Mutations in a minibinder against ribosome maturation factor RimM

The starting design was a 64-residue minibinder with two strands and two helices, modelled against RimM from Actinomycetota. Its first strand paired with the target's N-terminal strand, while its second strand and second helix met the C-terminal region. All structures and binding outcomes here were computed, not measured.

Target sequence: MRRWRFSANAMDAPFVPVARVVKTHGLKGEVAVKPLLDLPFDLLLEAELWAVPPIAGVSQLRLTGVRQGPKGPLLTIAGVDTLAQGRALAGATLLVRSSAVPEGWNDDEFDPIGYTVTDTVRGSLGTIMDVIYTGANDVWEIEGPFGSILIPVIDDVVHDIADDTREISVTLLPGLLDED

Starting design: DKYLLVKVIYEYEGKEYSFEFMTEYPISDKEAEEIKEKFMKAKSFKEALEVAVKVVKELKKKNQ

Co-folded model of the target and the binder:
């Protein structure tokens, strides 16, 4: 049985997802994250954070520290002081208010339409024909020898973007082509 | 009306992959339930991505 699931959470105001919490790091409540926005976390120091899903007993989160760990950014979050609180945050999405993101940073000056996309196993997948902006992770719509393919723009899939040659390197997740 | 954040999670051979989608516009409770039903009917991660794309396009059309 293939495992996929979803969760849906209502938000009162416009928020921007900025990180996915992967796991705890160390004994002081640092968390290892995968970035969801191409914005240095240093620019978000002292911003209020929201966790989705919320963690029990913690209603106020604030980014107080950023450092680079061996596997990516490590965040120090006020309100996450114990290993148990950090563990409760694992898998959660961290968001900030849209107003916490510097104006103009969200402007997508990068236009991938027309870029060729190459998969590490299958070779050329084709050309990006459309970008679907989802407010969080974008999706690229590709036309090529395997037909129409949707590629979620996440770090596990997109490896390299060569602007000078207009080429993108990916590794498709299993199940994104009908042959799986 | 509220904004809806949908997190789609795919587990394959012990690895977990996730994709987040957030509605660009506030939506009614009825619209939110309709969107959730579409994701519940999806049978695969690929179908869930297709739902997300369709929802984004439909909401954009409604709010033009």
């Amino acid at each position: 049985m293939r495992r996929w699931r979803f969760s849906a959470n209502a938000m009162d105001a416009p928020f921007v997802p900025v990180a996915r919490v992967v796991k705890t790091h160390g004994l002081k409540g640092e968390v290892a994250v995968k970035p969801l926005l191409d914005l240095p976390f240093d620019l978000l120091l002292e911003a209020e954070l929201w966790a989705v899903p919320p963690i029990a007993g913690v209603s106020q989160l604030r980014l107080t520290g950023v450092r680079q760990g061996p596997k990516g950014p490590l965040l120090t979050i006020a309100g996450v002081d114990t290993l148990a609180q950090g563990r409760a945050l694992a898998g959660a999405t961290l968001l900030v208010r849209s107003s916490a993101v510097p104006e103009g940073w969200n402007d997508d000056e990068f236009d991938p339409i027309g870029y060729t996309v190459t998969d590490t196993v299958r070779g050329s997948l084709g050309t990006i024909m459309d970008v679907i902006y989802t407010g969080a992770n974008d999706v690229w719509e590709i036309e090529g020898p395997f037909g129409s393919i949707l590629i979620p723009v996440i770090d596990d899939v997109v490896h390299d973007i060569a602007d000078d040659t207009r080429e993108i390197s990916v590794t498709l997740l299993p199940g994104l082509l009908d042959e799986d | 009306d509220k904004y809806l954040l949908v997190k789609v999670i795919y587990e394959y051979e012990g690895k977990e992959y996730s994709f987040e989608f957030m509605t660009e516009y506030p939506i009614s409770d009825k619209e939110a339930e309709e969107i959730k039903e579409k994701f519940m009917k999806a049978k695969s991660f690929k179908e869930a991505l297709e739902v997300a794309v369709k929802v984004v396009k439909e909401l954009k059309k409604k709010n033009q």

Each design was made from, and compared with, the best so far, the incumbent. Mutated positions always belong to the binder.

The first design carried L5→G in the first strand, where leucine lay against target V52 and L95. The mutation was predicted to impair binding. Glycine kept the backbone hydrogen bond to target N9 but lost the hydrophobic contacts, which probably mattered alongside strand pairing.

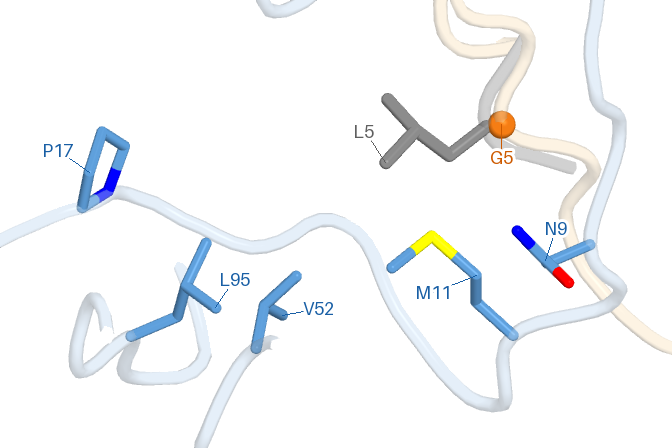
L5→G near target N9, V52 and L95, with the old side chain gray, the new one orange and target residues blue. In every panel, a dashed line is a polar contact in that particular model; the text follows the consensus of the predictions, so the two can differ.

E20→L replaced a second-strand glutamate that touched and hydrogen-bonded to target T93. It was predicted to improve binding and became the incumbent. Leucine contacted target P17 and T93 and kept the backbone bonds to N137, suggesting that this patch suited a nonpolar group better than a carboxylate.

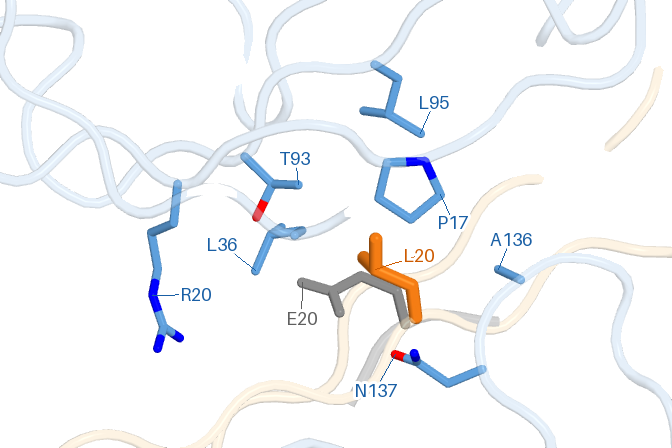
E20→L near target P17, T93 and N137.

F39→L altered a first-helix residue resting on target F6. Predicted binding was essentially unchanged, and the incumbent stayed. Leucine also reached F6, so an aromatic ring appeared unnecessary.

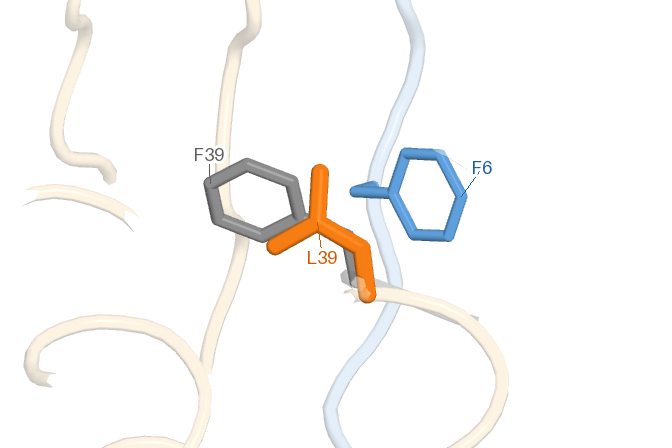
F39→L beside target F6.

The next design combined K43→Y, F45→G and L49→F. Loop residue K43 grazed target W4; in the second helix, F45 contacted target P152, L173 and L176, and L49 met P152. The calculation disfavored it. Y43 formed a backbone hydrogen bond to target W4 and F49 added V139 and L150, but G45 made only glancing contact. Removing the ring at 45 plausibly outweighed the gains, although this was not isolated.

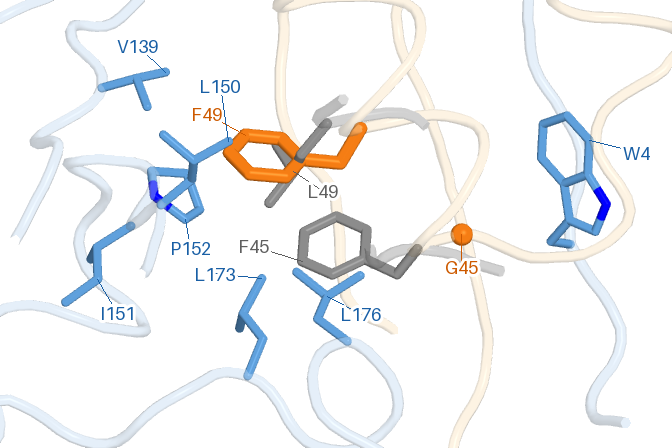
L49→F and F45→G near target L150, P152, L173 and L176.

E11→D, E16→D and F21→Q changed strand residues that, respectively, paired with the backbone of target R3, formed a salt bridge with R5 and touched T134. Predicted binding stayed about level, and none was retained. All these interactions persisted, which may explain the tolerance.

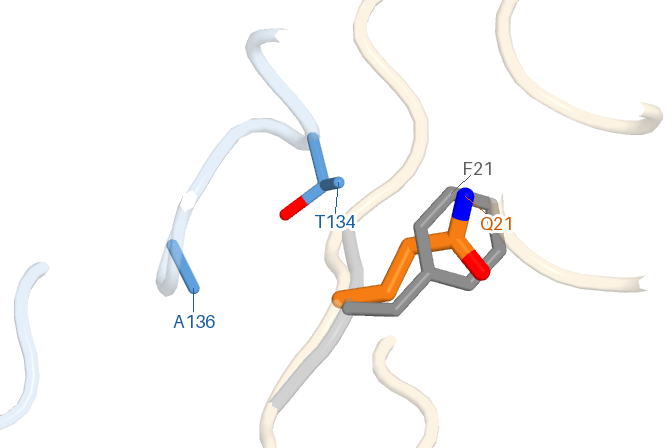
F21→Q near target T134 and A136.

K36→E, A42→V and V56→L came together. K36 had touched target A8, A42 target W4, and V56 target I132 and T134. This design was predicted to bind more weakly. The new residues kept those partners, but binder V8 and A48 lost contact with target W4. Added bulk at 42 may have displaced the tryptophan, though the other mutations could have contributed.

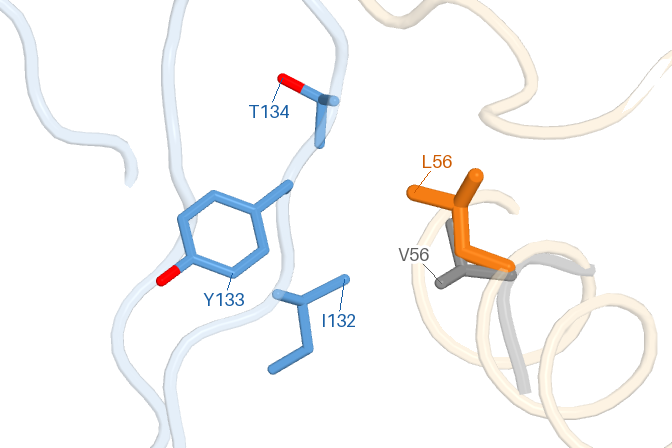
V56→L near target I132 and T134.

K15→R, F39→I and A48→L replaced residues engaging target D156, F6 and W4, respectively. Predicted binding was little changed, leaving the incumbent in place. R15 preserved the salt bridge, I39 reached both target W4 and F6, and L48 stayed against W4. The substitutions apparently conserved the needed chemistry.

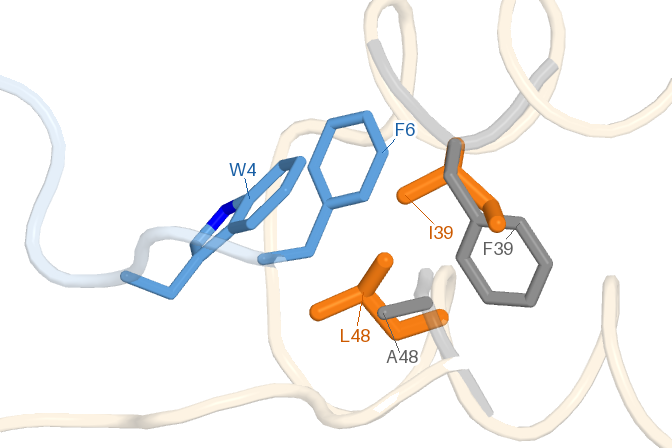
F39→I and A48→L beside target W4 and F6.

A48→G removed the second-helix methyl group that touched target W4. Predicted binding was reduced. Glycine had no persistent target contact and may also have loosened the helix. Since leucine had been tolerated in combination, the position seemed to need a nonpolar side chain more than a particular size.

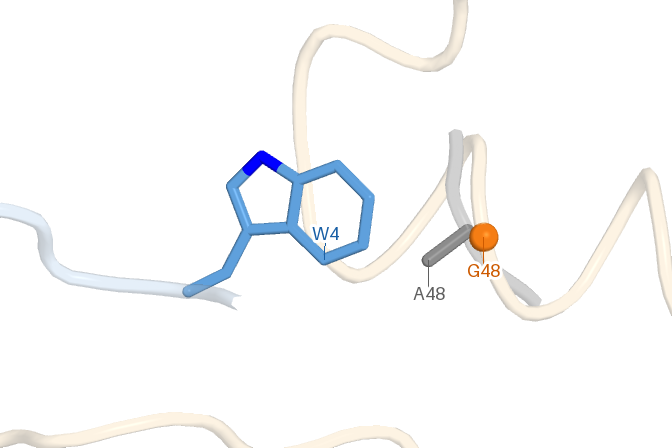
A48→G beside target W4.

Another design joined L5→R, A42→D and F45→M. L5 then contacted target M11, V52 and L95, A42 contacted W4, and F45 contacted P152, L173 and L176. It was strongly disfavored by the calculation. No reliable bound arrangement emerged, so its contacts could not be assessed. Placing charges at hydrophobic sites was a plausible cause, but no single mutation could be blamed.

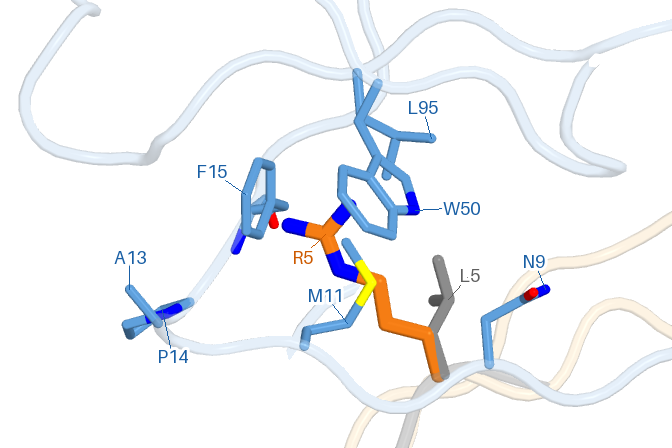
L5→R, laid onto the earlier design's pose, near target N9, M11 and L95.

L49→K changed the leucine lying against target P152. It was predicted to weaken binding. Lysine still touched P152 and hydrogen-bonded to the backbone of target L150 and L176, while binder F45 lost P152. Those bonds probably did not repay the cost of burying a charge among nonpolar residues.

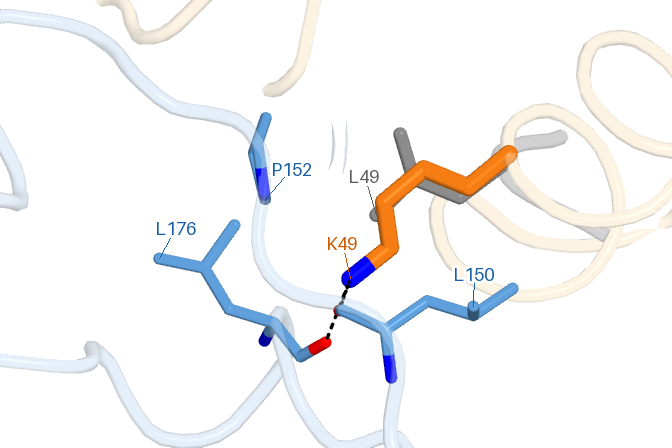
L49→K near target L150, P152 and L176.

K7→R, Y10→L and E11→D all lay in the first strand. K7 paired with target S7, touched V52 and hydrogen-bonded to T93 and the backbone of V52 and G91. Y10 contacted target R3 and L173, and E11 paired with R3. The design was predicted to bind more tightly and became the incumbent. R7 kept the pairing and lay against target V52 and P53, though it lost the other hydrogen bonds and approached the like-charged R5. L10 contacted target R2, L173 and P174, and D11 added a salt bridge to R5. Better nonpolar fit and charge pairing may both have helped; the contributions were not separated.

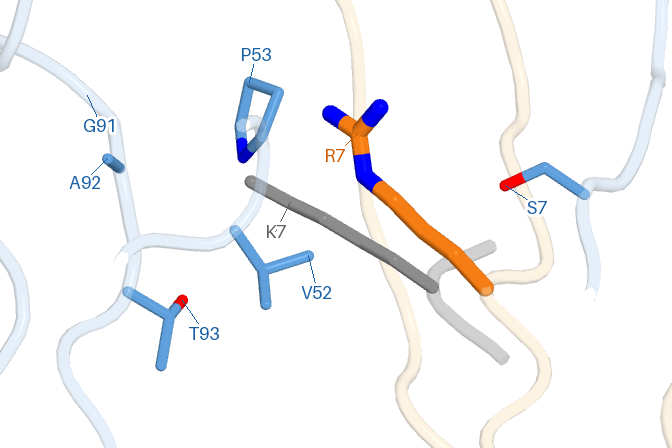
K7→R near target S7, V52 and P53.

Y17→W, F45→L and K57→I followed. Y17 had contacted target D156 and L173, F45 contacted L173 and L176, and K57 brushed D130 and I132. Predicted binding was reduced. W17 and L45 kept their partners, L45 adding target G175, while I57 had no lasting contact. Binder V8 lost target W4, and the salt bridge from binder K15 disappeared, but the contacts gave no clear cause.

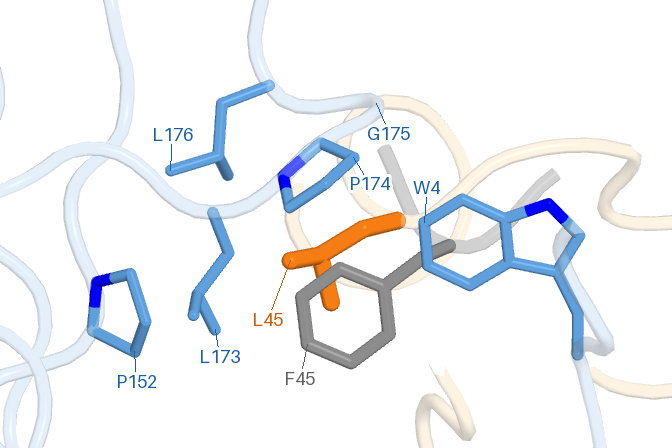
F45→L near target L173, G175 and L176.

Y3→E, S18→R and F39→M were combined. Y3 paired with target M11 and covered A13 and P14, S18 skimmed target N137 and I154, and F39 met F6. The calculation disfavored this design. E3 lost target A13, R18 reached G91 but sat near the positive R20, and M39 touched W4 and F6. Reduced nonpolar cover and charge repulsion were both possible causes.

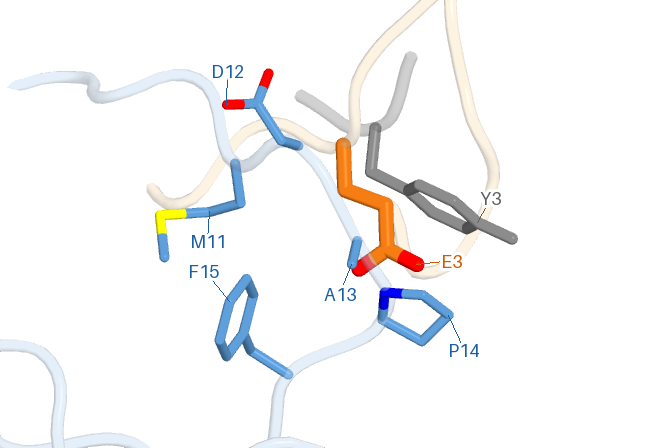
Y3→E near target M11, A13 and P14.

K15→S replaced the second-strand lysine that formed a salt bridge with target D156. Predicted binding was about the same, and the incumbent remained. Serine made no stable contact, implying that the bridge contributed little.

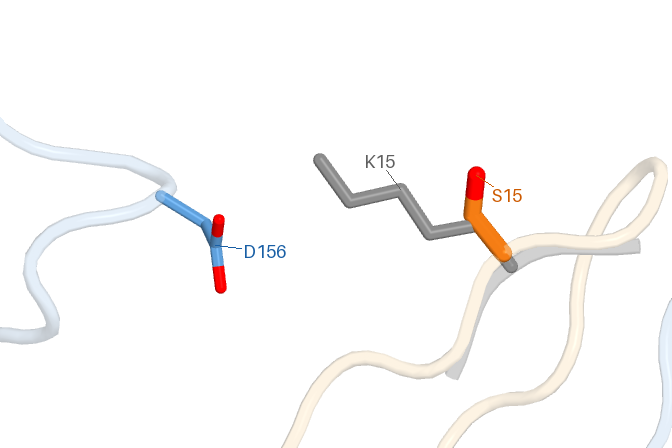
K15→S near target D156.

L5→Y, M22→Y and F45→L formed the next design. L5 now touched target M11, M22 contacted P14 and F15 while pairing with T134, and F45 contacted L173 and L176. It was predicted to impair binding severely. Y5 added target F15 and L95, Y22 shifted to P17, G135 and A136, and L45 kept its partners. Both tyrosines gained hydrogen bonds to the target backbone, so the contacts did not readily explain the drop; crowding by the rings was one possibility.

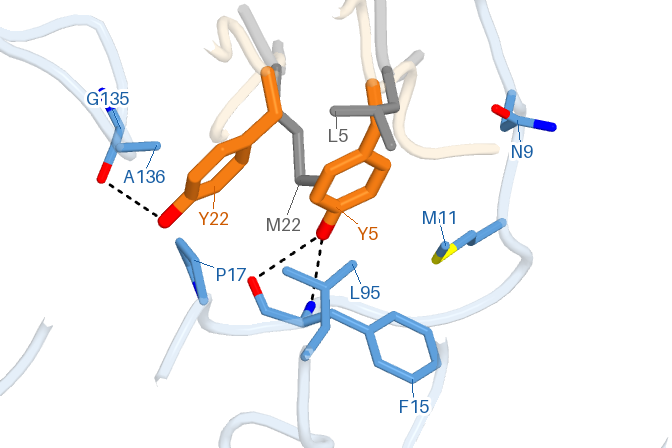
L5→Y and M22→Y near target M11, F15, P17 and G135.

Y3→W enlarged the ring over target A13 and P14. Predicted binding hardly moved, and the mutation was not kept. Tryptophan held these contacts and added target D12, suggesting that either aromatic covered the loop adequately.

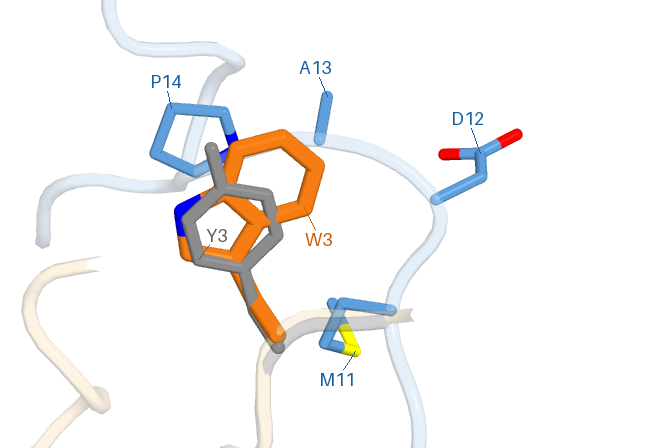
Y3→W near target D12, A13 and P14.

V53→W replaced a second-helix valine set against target I132, V139 and L150. Predicted binding was again unchanged, and the incumbent stood. Tryptophan additionally reached target D130, V131 and E141, but this partly charged surface apparently offered little to a larger hydrophobe.

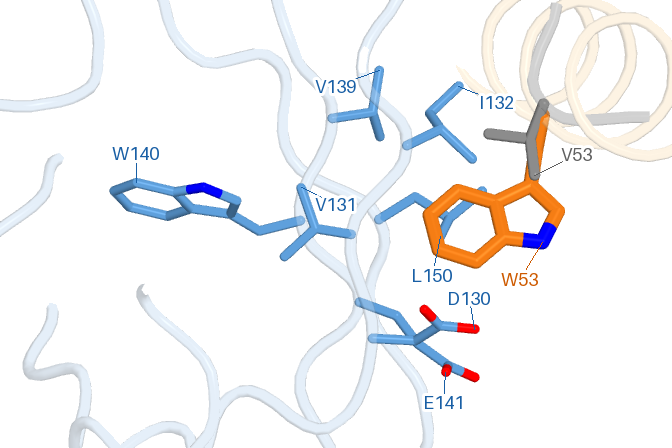
V53→W near target D130, I132, V139, E141 and L150.

The best design carried K7→R, Y10→L, E11→D and E20→L. It was predicted to bind much more tightly than the starting design, with a confidently modelled interface.

Final design: DKYLLVRVILDYEGKEYSFLFMTEYPISDKEAEEIKEKFMKAKSFKEALEVAVKVVKELKKKNQ

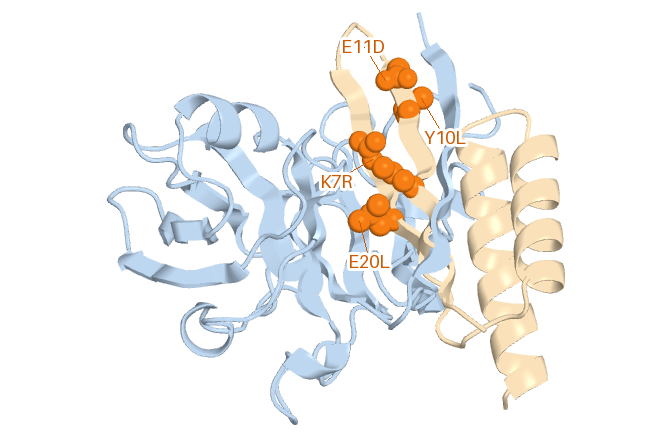
The final complex, with the target pale blue, the binder pale orange and side chains differing from the start as orange spheres.

Overall, the predictions favored a binder that paired its first strand with target R3 through M11 and its second with T134 and N137, supported by nonpolar side chains. Single mutations supported leucine at binder position 20 beside target T93, at 5 near M11, V52 and L95, and at 49 against P152, as well as a side chain such as alanine at 48 against W4. Binder R7, L10 and D11 were favored as a set. Position 3 accepted tyrosine or tryptophan, 39 accepted phenylalanine or leucine against target F6, and valine sufficed at 53. The salt bridge from binder K15 appeared dispensable.

The calculations argued against glycine at binder positions 5 and 48 and lysine at 49. Evidence against charges at 5 and 42, tyrosines at 5 and 22, or replacing F45 beside target L173 and L176 came only from combined mutations, though every design lacking F45 was disfavored. Additional contacts alone did not reliably improve predicted binding.